The site to be covered on the bromodomain of human Sp110 nuclear body protein is a long, greasy stretch of helical surface with charged and polar groups along its edges. A binder has to bury the aromatic and aliphatic side chains without stranding those groups away from water or a partner.

The target sequence is: SGSQQCHHVSKTLERQMQPQDQLIRDYGEPFQEAMWLDLVKERLITEMYTVAWFVRDMRLMFRNHKTFYKASDFGQVGLDLEAEFEKDLKDV

We start from a 63-residue, two-helix minibinder: MSELEFLKKLVKILIKYVELIIAIYEFIRESHGGLKKVAERLLAALNEVKEEFKKILKKLEAQ

Here is the predicted structure of the unmutated complex.
Amino acid sequence: SGSQQCHHVSKTLERQMQPQDQLIRDYGEPFQEAMWLDLVKERLITEMYTVAWFVRDMRLMFRNHKTFYKASDFGQVGLDLEAEFEKDLKDV
Amino acid sequence: MSELEFLKKLVKILIKYVELIIAIYEFIRESHGGLKKVAERLLAALNEVKEEFKKILKKLEAQ
Repeated sequence: SGSQQCHHVSKTLERQMQPQDQLIRDYGEPFQEAMWLDLVKERLITEMYTVAWFVRDMRLMFRNHKTFYKASDFGQVGLDLEAEFEKDLKDV
Repeated sequence: MSELEFLKKLVKILIKYVELIIAIYEFIRESHGGLKKVAERLLAALNEVKEEFKKILKKLEAQ
């Protein structure tokens, strides 16, 4: 997290982290989201999805977003999109 | 609502989500110089993904 480091007693371990690991800690996992979205794209293009599997992947996407951005404006936009998705799902 | 109409709505939400992630990476690019090059590569990939989702949506809308 980007919060106070009182729970992390070893600065040496943090210095050994790769740049992407540090970004994940400071800003959540936007880079994993890019890889996830490419995978969803590939599954759509190749028609591997059933509706149920597509819904499952969408829900995982929103859950991961909520976990990593909960305390930010980016987190709130994700919650708003999730609400729209779940409303549309109820209309099926 | 038909399965086709539902699928179109899901893809529209997916495009909006990609736009959110693009905005996050744009923020990172402008705010964190050590990650600028990585953010630029990921932005290029995300814009390609967005364009592919738009193509999928057009295909669905033509049905």

All structures and binding outcomes here are computational predictions, not measurements. Mutations are always in the binder, and each mutant is made from the running best, initially this starting design.

The way I see it, Ile21Gln/Ser31Lys/Val38His/Glu52Asp is a non-event for predicted binding. Gln21 adds a hydrogen bond to target His65, Lys31 reaches the target's N-terminus, and Asp52 forms a salt bridge with target Lys41. Against that, Asp52 lies near the like charge of target Asp38, and His38 loses the valine's contact with target Phe31. These effects may cancel, and the starting design stays.

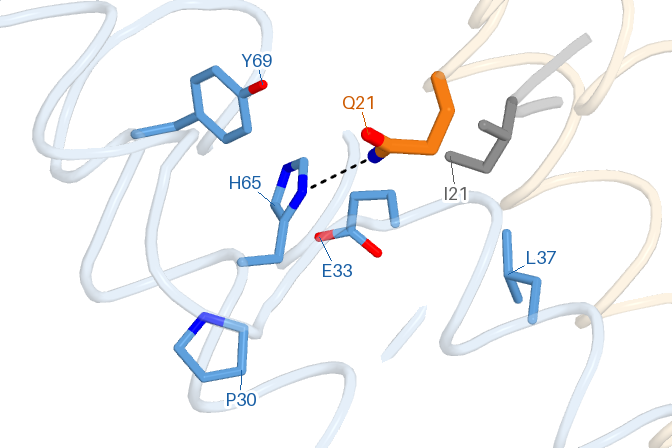
Ile21Gln beside target Glu33, His65 and Tyr69, with the old side chain gray, the new one orange and target residues blue. Here and below, any dashes link polar atoms that lie close in one sampled model; the text goes by what most predictions agree on, which may be fewer bonds.

If Leu10Met/Leu14Phe/Val18Ala/Ala45Ile is made, binding is likely to be far poorer. Both leucines originally lie against target Phe54, and Val18 against target Leu37. The mutant cannot be placed reliably, so there are no new contacts to read. Crowding by the ring at position 14 is one possibility, but the four changes cannot be separated.

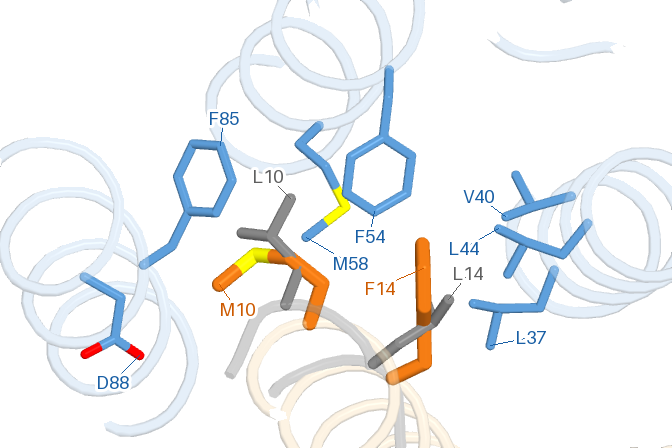
Leu14Phe and Leu10Met among target Val40, Phe54, Met58 and Phe85.

With Leu20Thr/Val38Glu/Val49Met, the binder is predicted to hold the target much as before. The smaller Thr20 keeps target Val77 but gives up His65 and Phe74. Perhaps in compensation, Glu38 hydrogen-bonds to target Gln16, while Met49 still covers target Leu37 and Asp38. None of these is kept.

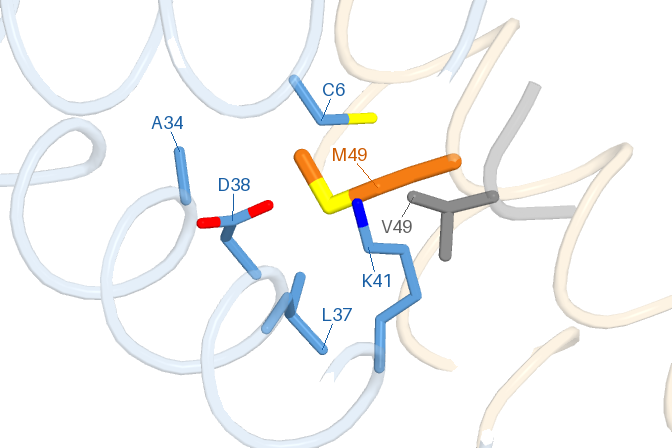
Val49Met near target Leu37, Asp38 and Lys41.

If we introduce Ile13Asn/Ile21Trp/Leu42Phe, what we can expect is much looser binding. Ile13 normally sits against target Met58, Glu84 and Phe85, and no dependable complex emerges for this mutant. An amide would probably be costly to bury there, although the larger rings at positions 21 and 42 could also be responsible.

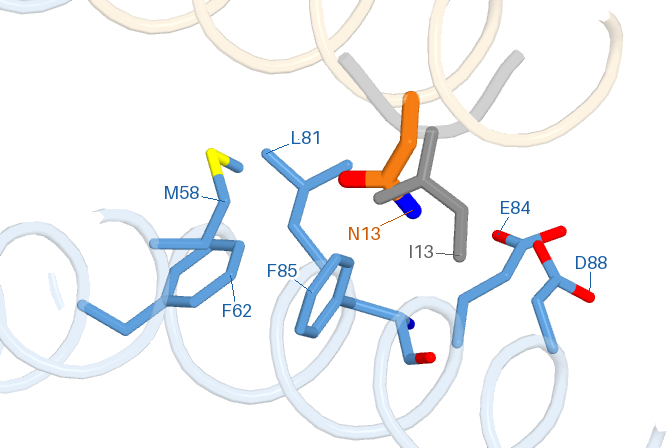
Ile13Asn with target Met58, Glu84 and Phe85.

Swap in Tyr17Asp/Tyr25Lys/Phe27Met/His32Tyr and the binder ends up far weaker in the prediction. Tyr17 had hydrogen-bonded to target Glu33 and His65 while nestling among Leu37, Met61 and Leu81. The binder also loses the rings that met target Pro30, Phe31 and Phe74. The new arrangement is uncertain, but I suspect that so much aromatic surface is hard to replace, particularly with charges.

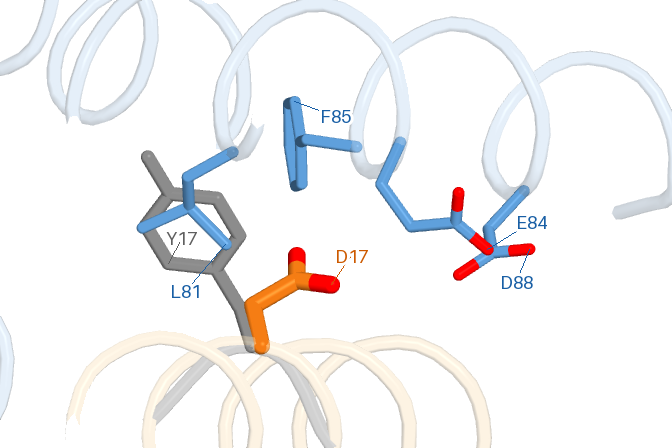
Tyr17Asp, with the old binder laid onto the new pose, near target Leu81, Glu84, Phe85 and Asp88.

As a variant of the running best, Val18Ser/Ile21Gln/Val49Ile/Glu52Asp is a stronger predicted binder. Ser18 largely withdraws from target Leu37, Ile49 lies against Leu37 and Asp38, and Asp52 gains the salt bridge to target Lys41. Gln21 and Asp52 appeared earlier in a neutral mutant, which hints at a role for position 18 or 49 without isolating either. All four mutations are carried forward.

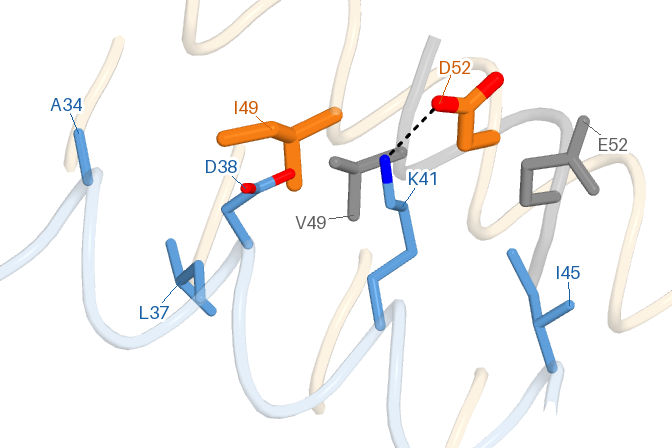
Val49Ile and Glu52Asp facing target Leu37, Asp38 and Lys41.

As I read it, Ser31Leu makes no real difference to modelled binding. The serine only grazes target Cys6, and the leucine finds no lasting partner, so its added hydrophobic surface apparently has nothing to cover. Serine stays.

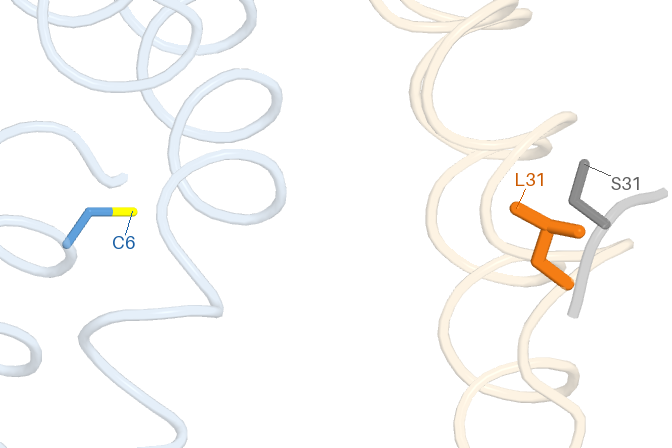
Ser31Leu with target Cys6.

If Leu14Arg/Lys16Asn/His32Lys is made, binding is expected to be much poorer. Leu14 rests on target Val40 and Met58, an unwelcoming place for a guanidinium group, and Lys16 makes a salt bridge to target Glu84 that asparagine cannot reproduce. Either change could matter, though the mutant has no trustworthy bound structure to check.

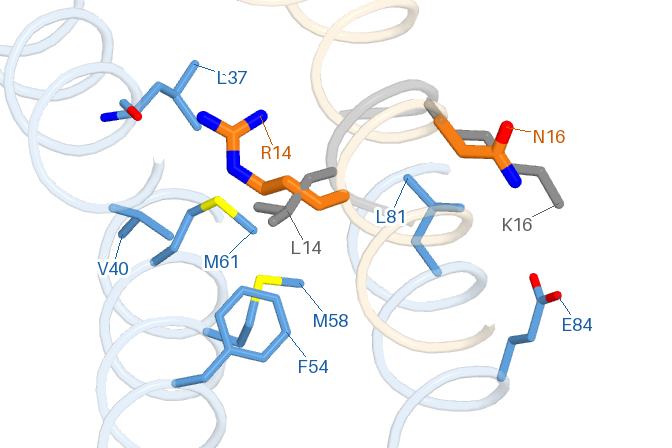
Leu14Arg and Lys16Asn near target Val40, Met58, Leu81 and Glu84.

With Phe6His/Ile24Phe/Tyr25Ile, the binder is predicted to bind far less avidly. Phe6 spans target Val51, Val55, Phe85, Asp88, Leu89 and Val92, whereas the smaller, more polar histidine retains only Val92. Ile25 also forfeits the tyrosine's hydrogen bonds to the target backbone at Pro30 and Phe31. Phe24 broadens its contacts, but seemingly cannot offset these losses.

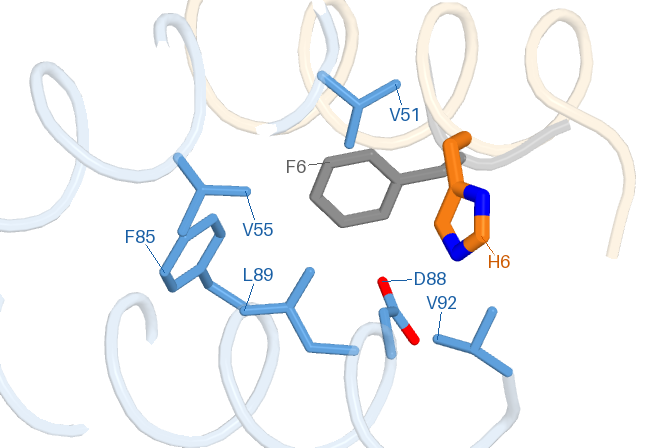
Phe6His among target Val51, Val55, Leu89 and Val92.

If we introduce Leu10Met/Ile24Phe/Phe27Tyr, what we see is tighter computed binding. Met10 keeps target Phe54 and Phe85 and exchanges Met58 for Asp88. Phe24 adds target Phe68 to its neighbours Tyr69 and Phe74, while the binder's Tyr27 only brushes Phe74. The enlarged aromatic cluster is a plausible contributor, but the three mutations arrive together, and all join the running best.

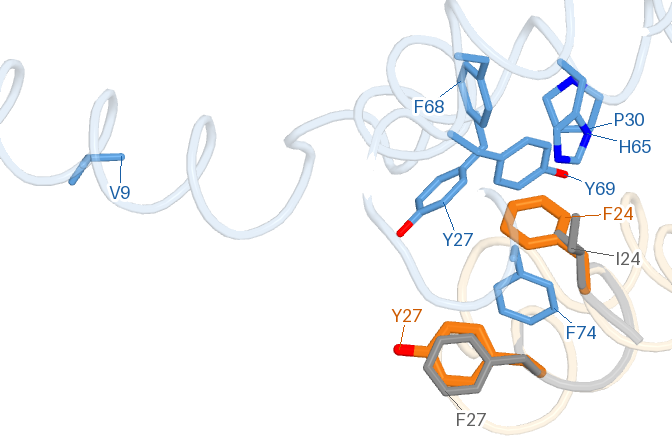
Ile24Phe and Phe27Tyr beside target Phe68, Tyr69 and Phe74.

Swap in Val38His and the binder is predicted to perform much like the running best. The histidine keeps the contact with target Phe31 and adds hydrogen bonds to the backbone of target Val9 and Ser10. Such peripheral bonds may merely replace ones to water. Valine is retained.

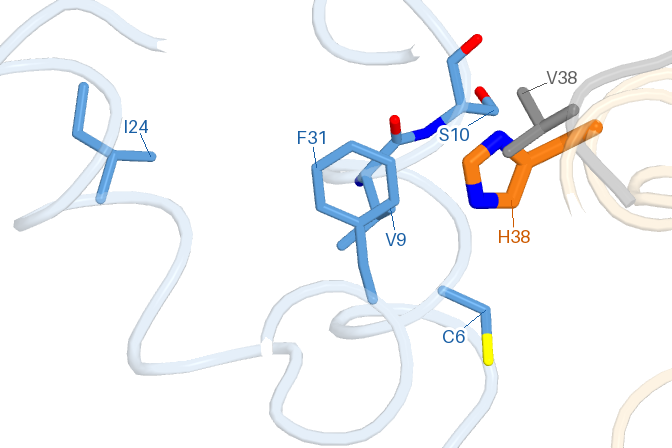
Val38His near target Val9, Ser10 and Phe31.

As a variant of the running best, Gln21Ile/Phe24Leu/Phe53Glu is a much weaker binder in the calculation. Ile21 picks up target Phe74, but Leu24 loses target Phe68. Where Phe53 covered target Leu37, Lys41 and Leu44, the glutamate meets only Lys41. Uncovering those leucines seems the likeliest cost, although it is not tested alone.

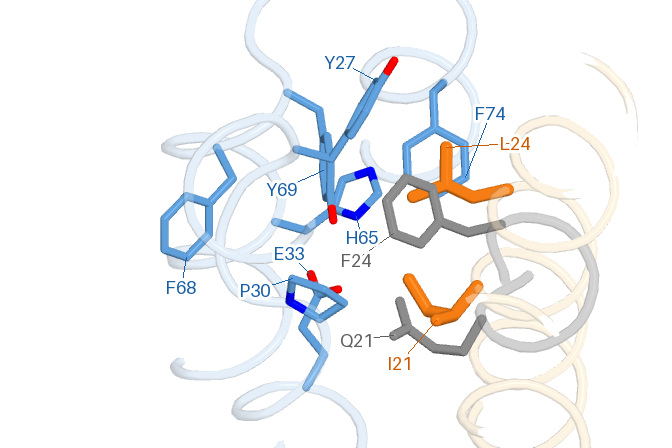
Phe24Leu and Gln21Ile with target Glu33, Phe68, Tyr69 and Phe74.

The way I see it, Phe24Ile/Val38His/Leu42Arg is a slight gain for predicted binding. Ile24 relinquishes target Phe68, His38 has no persistent partner, and Arg42 lies against target Phe31 as the leucine did. The binder's Tyr27 settles onto target Phe74, but the contacts hardly explain the gain. All three mutations are kept, and a ring at position 24 looks dispensable.

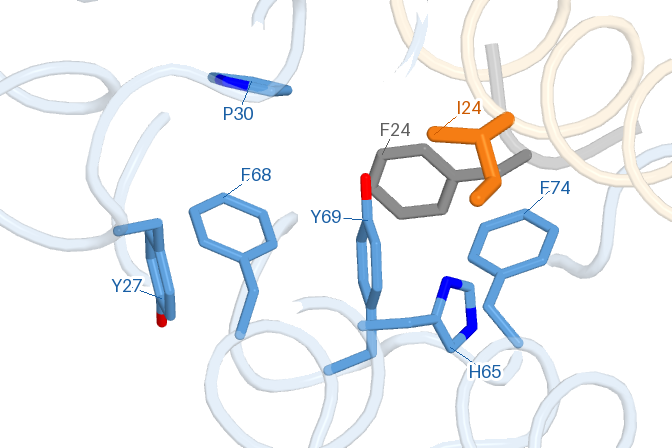
Phe24Ile beside target Phe68, Tyr69 and Phe74.

If Lys9Arg/Ile13Tyr/Leu35Gln is made, the predicted binding is far poorer. Tyr13 reaches more of the target than isoleucine did, hydrogen-bonding to Asp88 and the backbone of Glu84, and Gln35 trades target Leu23 for polar neighbours. However, Arg9 nearly leaves target Asp88, and Phe6 shifts off target Leu89 and Val92. The bulky tyrosine may be disturbing how this end of the helix sits.

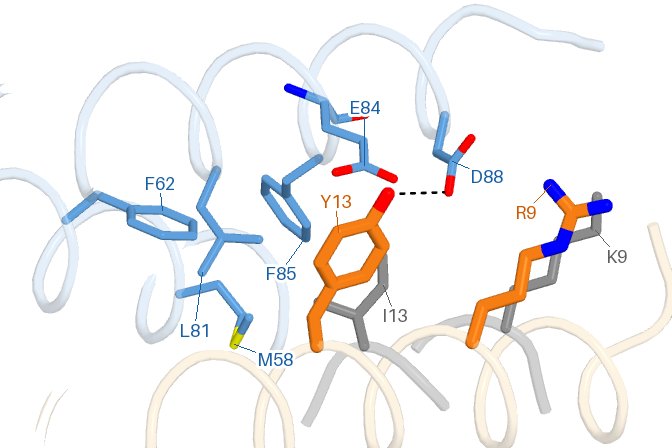
Ile13Tyr and Lys9Arg facing target Glu84, Phe85 and Asp88.

With Tyr17His, the binder may well bind just as before, going by the prediction. Histidine preserves the packing against target Leu37, Met61, His65 and Leu81 and the hydrogen bond to Glu33, though not the one to His65. A smaller polar ring thus appears sufficient, but tyrosine stays.

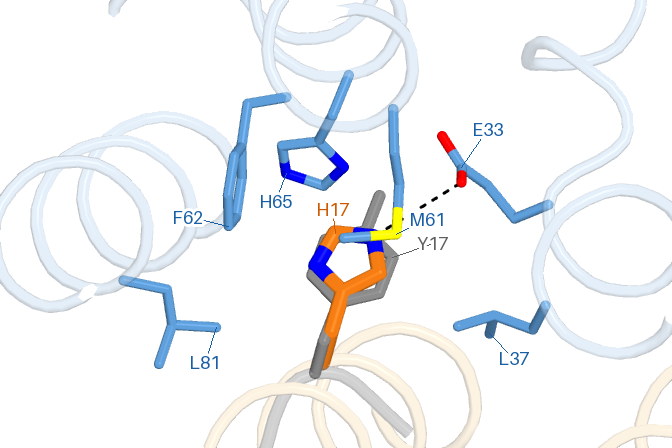
Tyr17His among target Glu33, Leu37, Met61 and His65.

If we introduce Met10Leu/Gln21Leu/His32Asn/Ile49Val, we should expect looser binding. Leu10 touches target Met58 in place of Asp88, Asn32 loses target Leu13, and Val49 trades target Asp38 for Lys41. Leu21 puts a nonpolar group beside target Glu33, which also loses its hydrogen bond from Tyr17. That carboxylate may be left less satisfied, but no single cause is established.

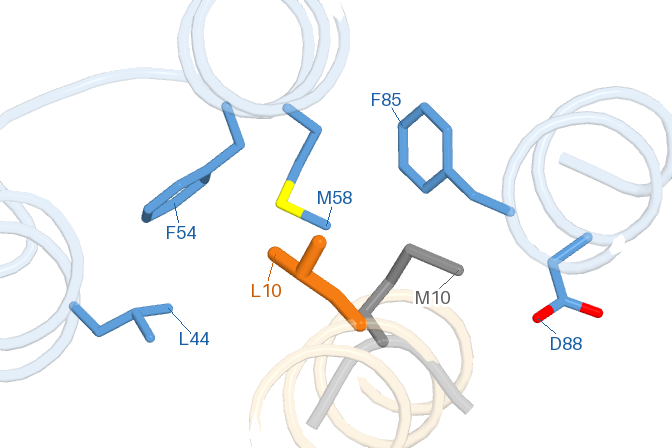
Met10Leu near target Phe54, Met58, Phe85 and Asp88.

Swap in Met10Gly and the design ends up a stronger predicted binder, becoming the running best. Methionine lay against target Phe54, Phe85 and Asp88, while glycine scarcely reaches Phe54 and Met58. Meanwhile the binder's Met1 gains target Asp88 and a backbone hydrogen bond with Asp91, and its Glu3 meets target Val51. Glycine usually destabilises a helix, so I infer that removing the side chain lets this one seat more comfortably.

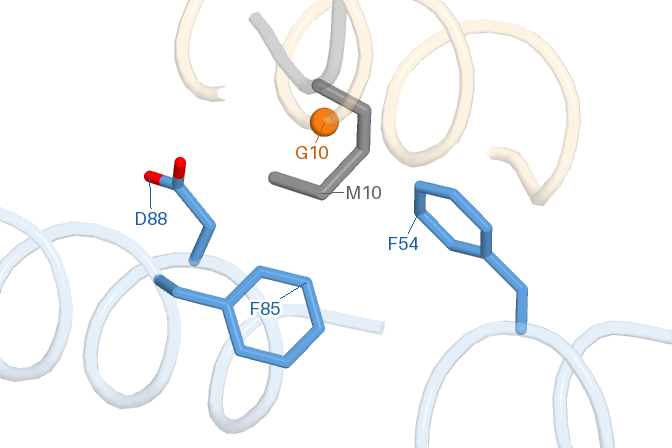
Met10Gly with target Phe54, Phe85 and Asp88.

This last mutant is the best overall, with a confidently modelled interface and far better predicted binding than the start. It differs from the start by Leu10Gly/Val18Ser/Ile21Gln/Phe27Tyr/Val38His/Leu42Arg/Val49Ile/Glu52Asp.

Its sequence is: MSELEFLKKGVKILIKYSELQIAIYEYIRESHGGLKKHAERRLAALNEIKEDFKKILKKLEAQ

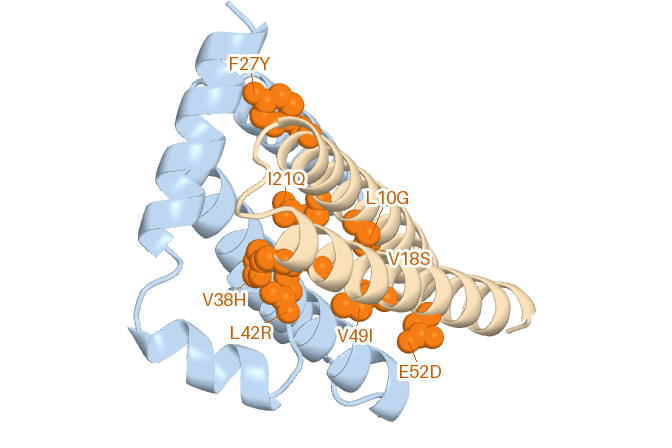
The final complex, with the target pale blue, the binder pale orange and side chains that differ from the start as orange spheres.

The predictions favor a first helix that lays a well-fitted hydrophobic stripe along the target. That means phenylalanine at binder position 6 for the patch around target Val55 and Leu89, and aliphatic residues at 13 and 14 for target Phe54, Met58 and Phe85, with glycine preferred to methionine at 10. Position 17 suits a ring that can hydrogen-bond near target Glu33 and His65, and isoleucine suffices at 24 against target Tyr69 and Phe74. On the second helix, Ile49 and Phe53 together cover target Leu37 and Leu44. At the edges, the binder's Lys16 and Asp52 pair with target Glu84 and Lys41.

The changes to avoid appear to be polar or charged residues at 6, 13, 14 and 53, a carboxylate at 17, and large rings at 13 or 14, though each was seen only alongside other mutations. Extra hydrophobic surface at 31 or hydrogen bonds from 38 bring little predicted benefit on their own.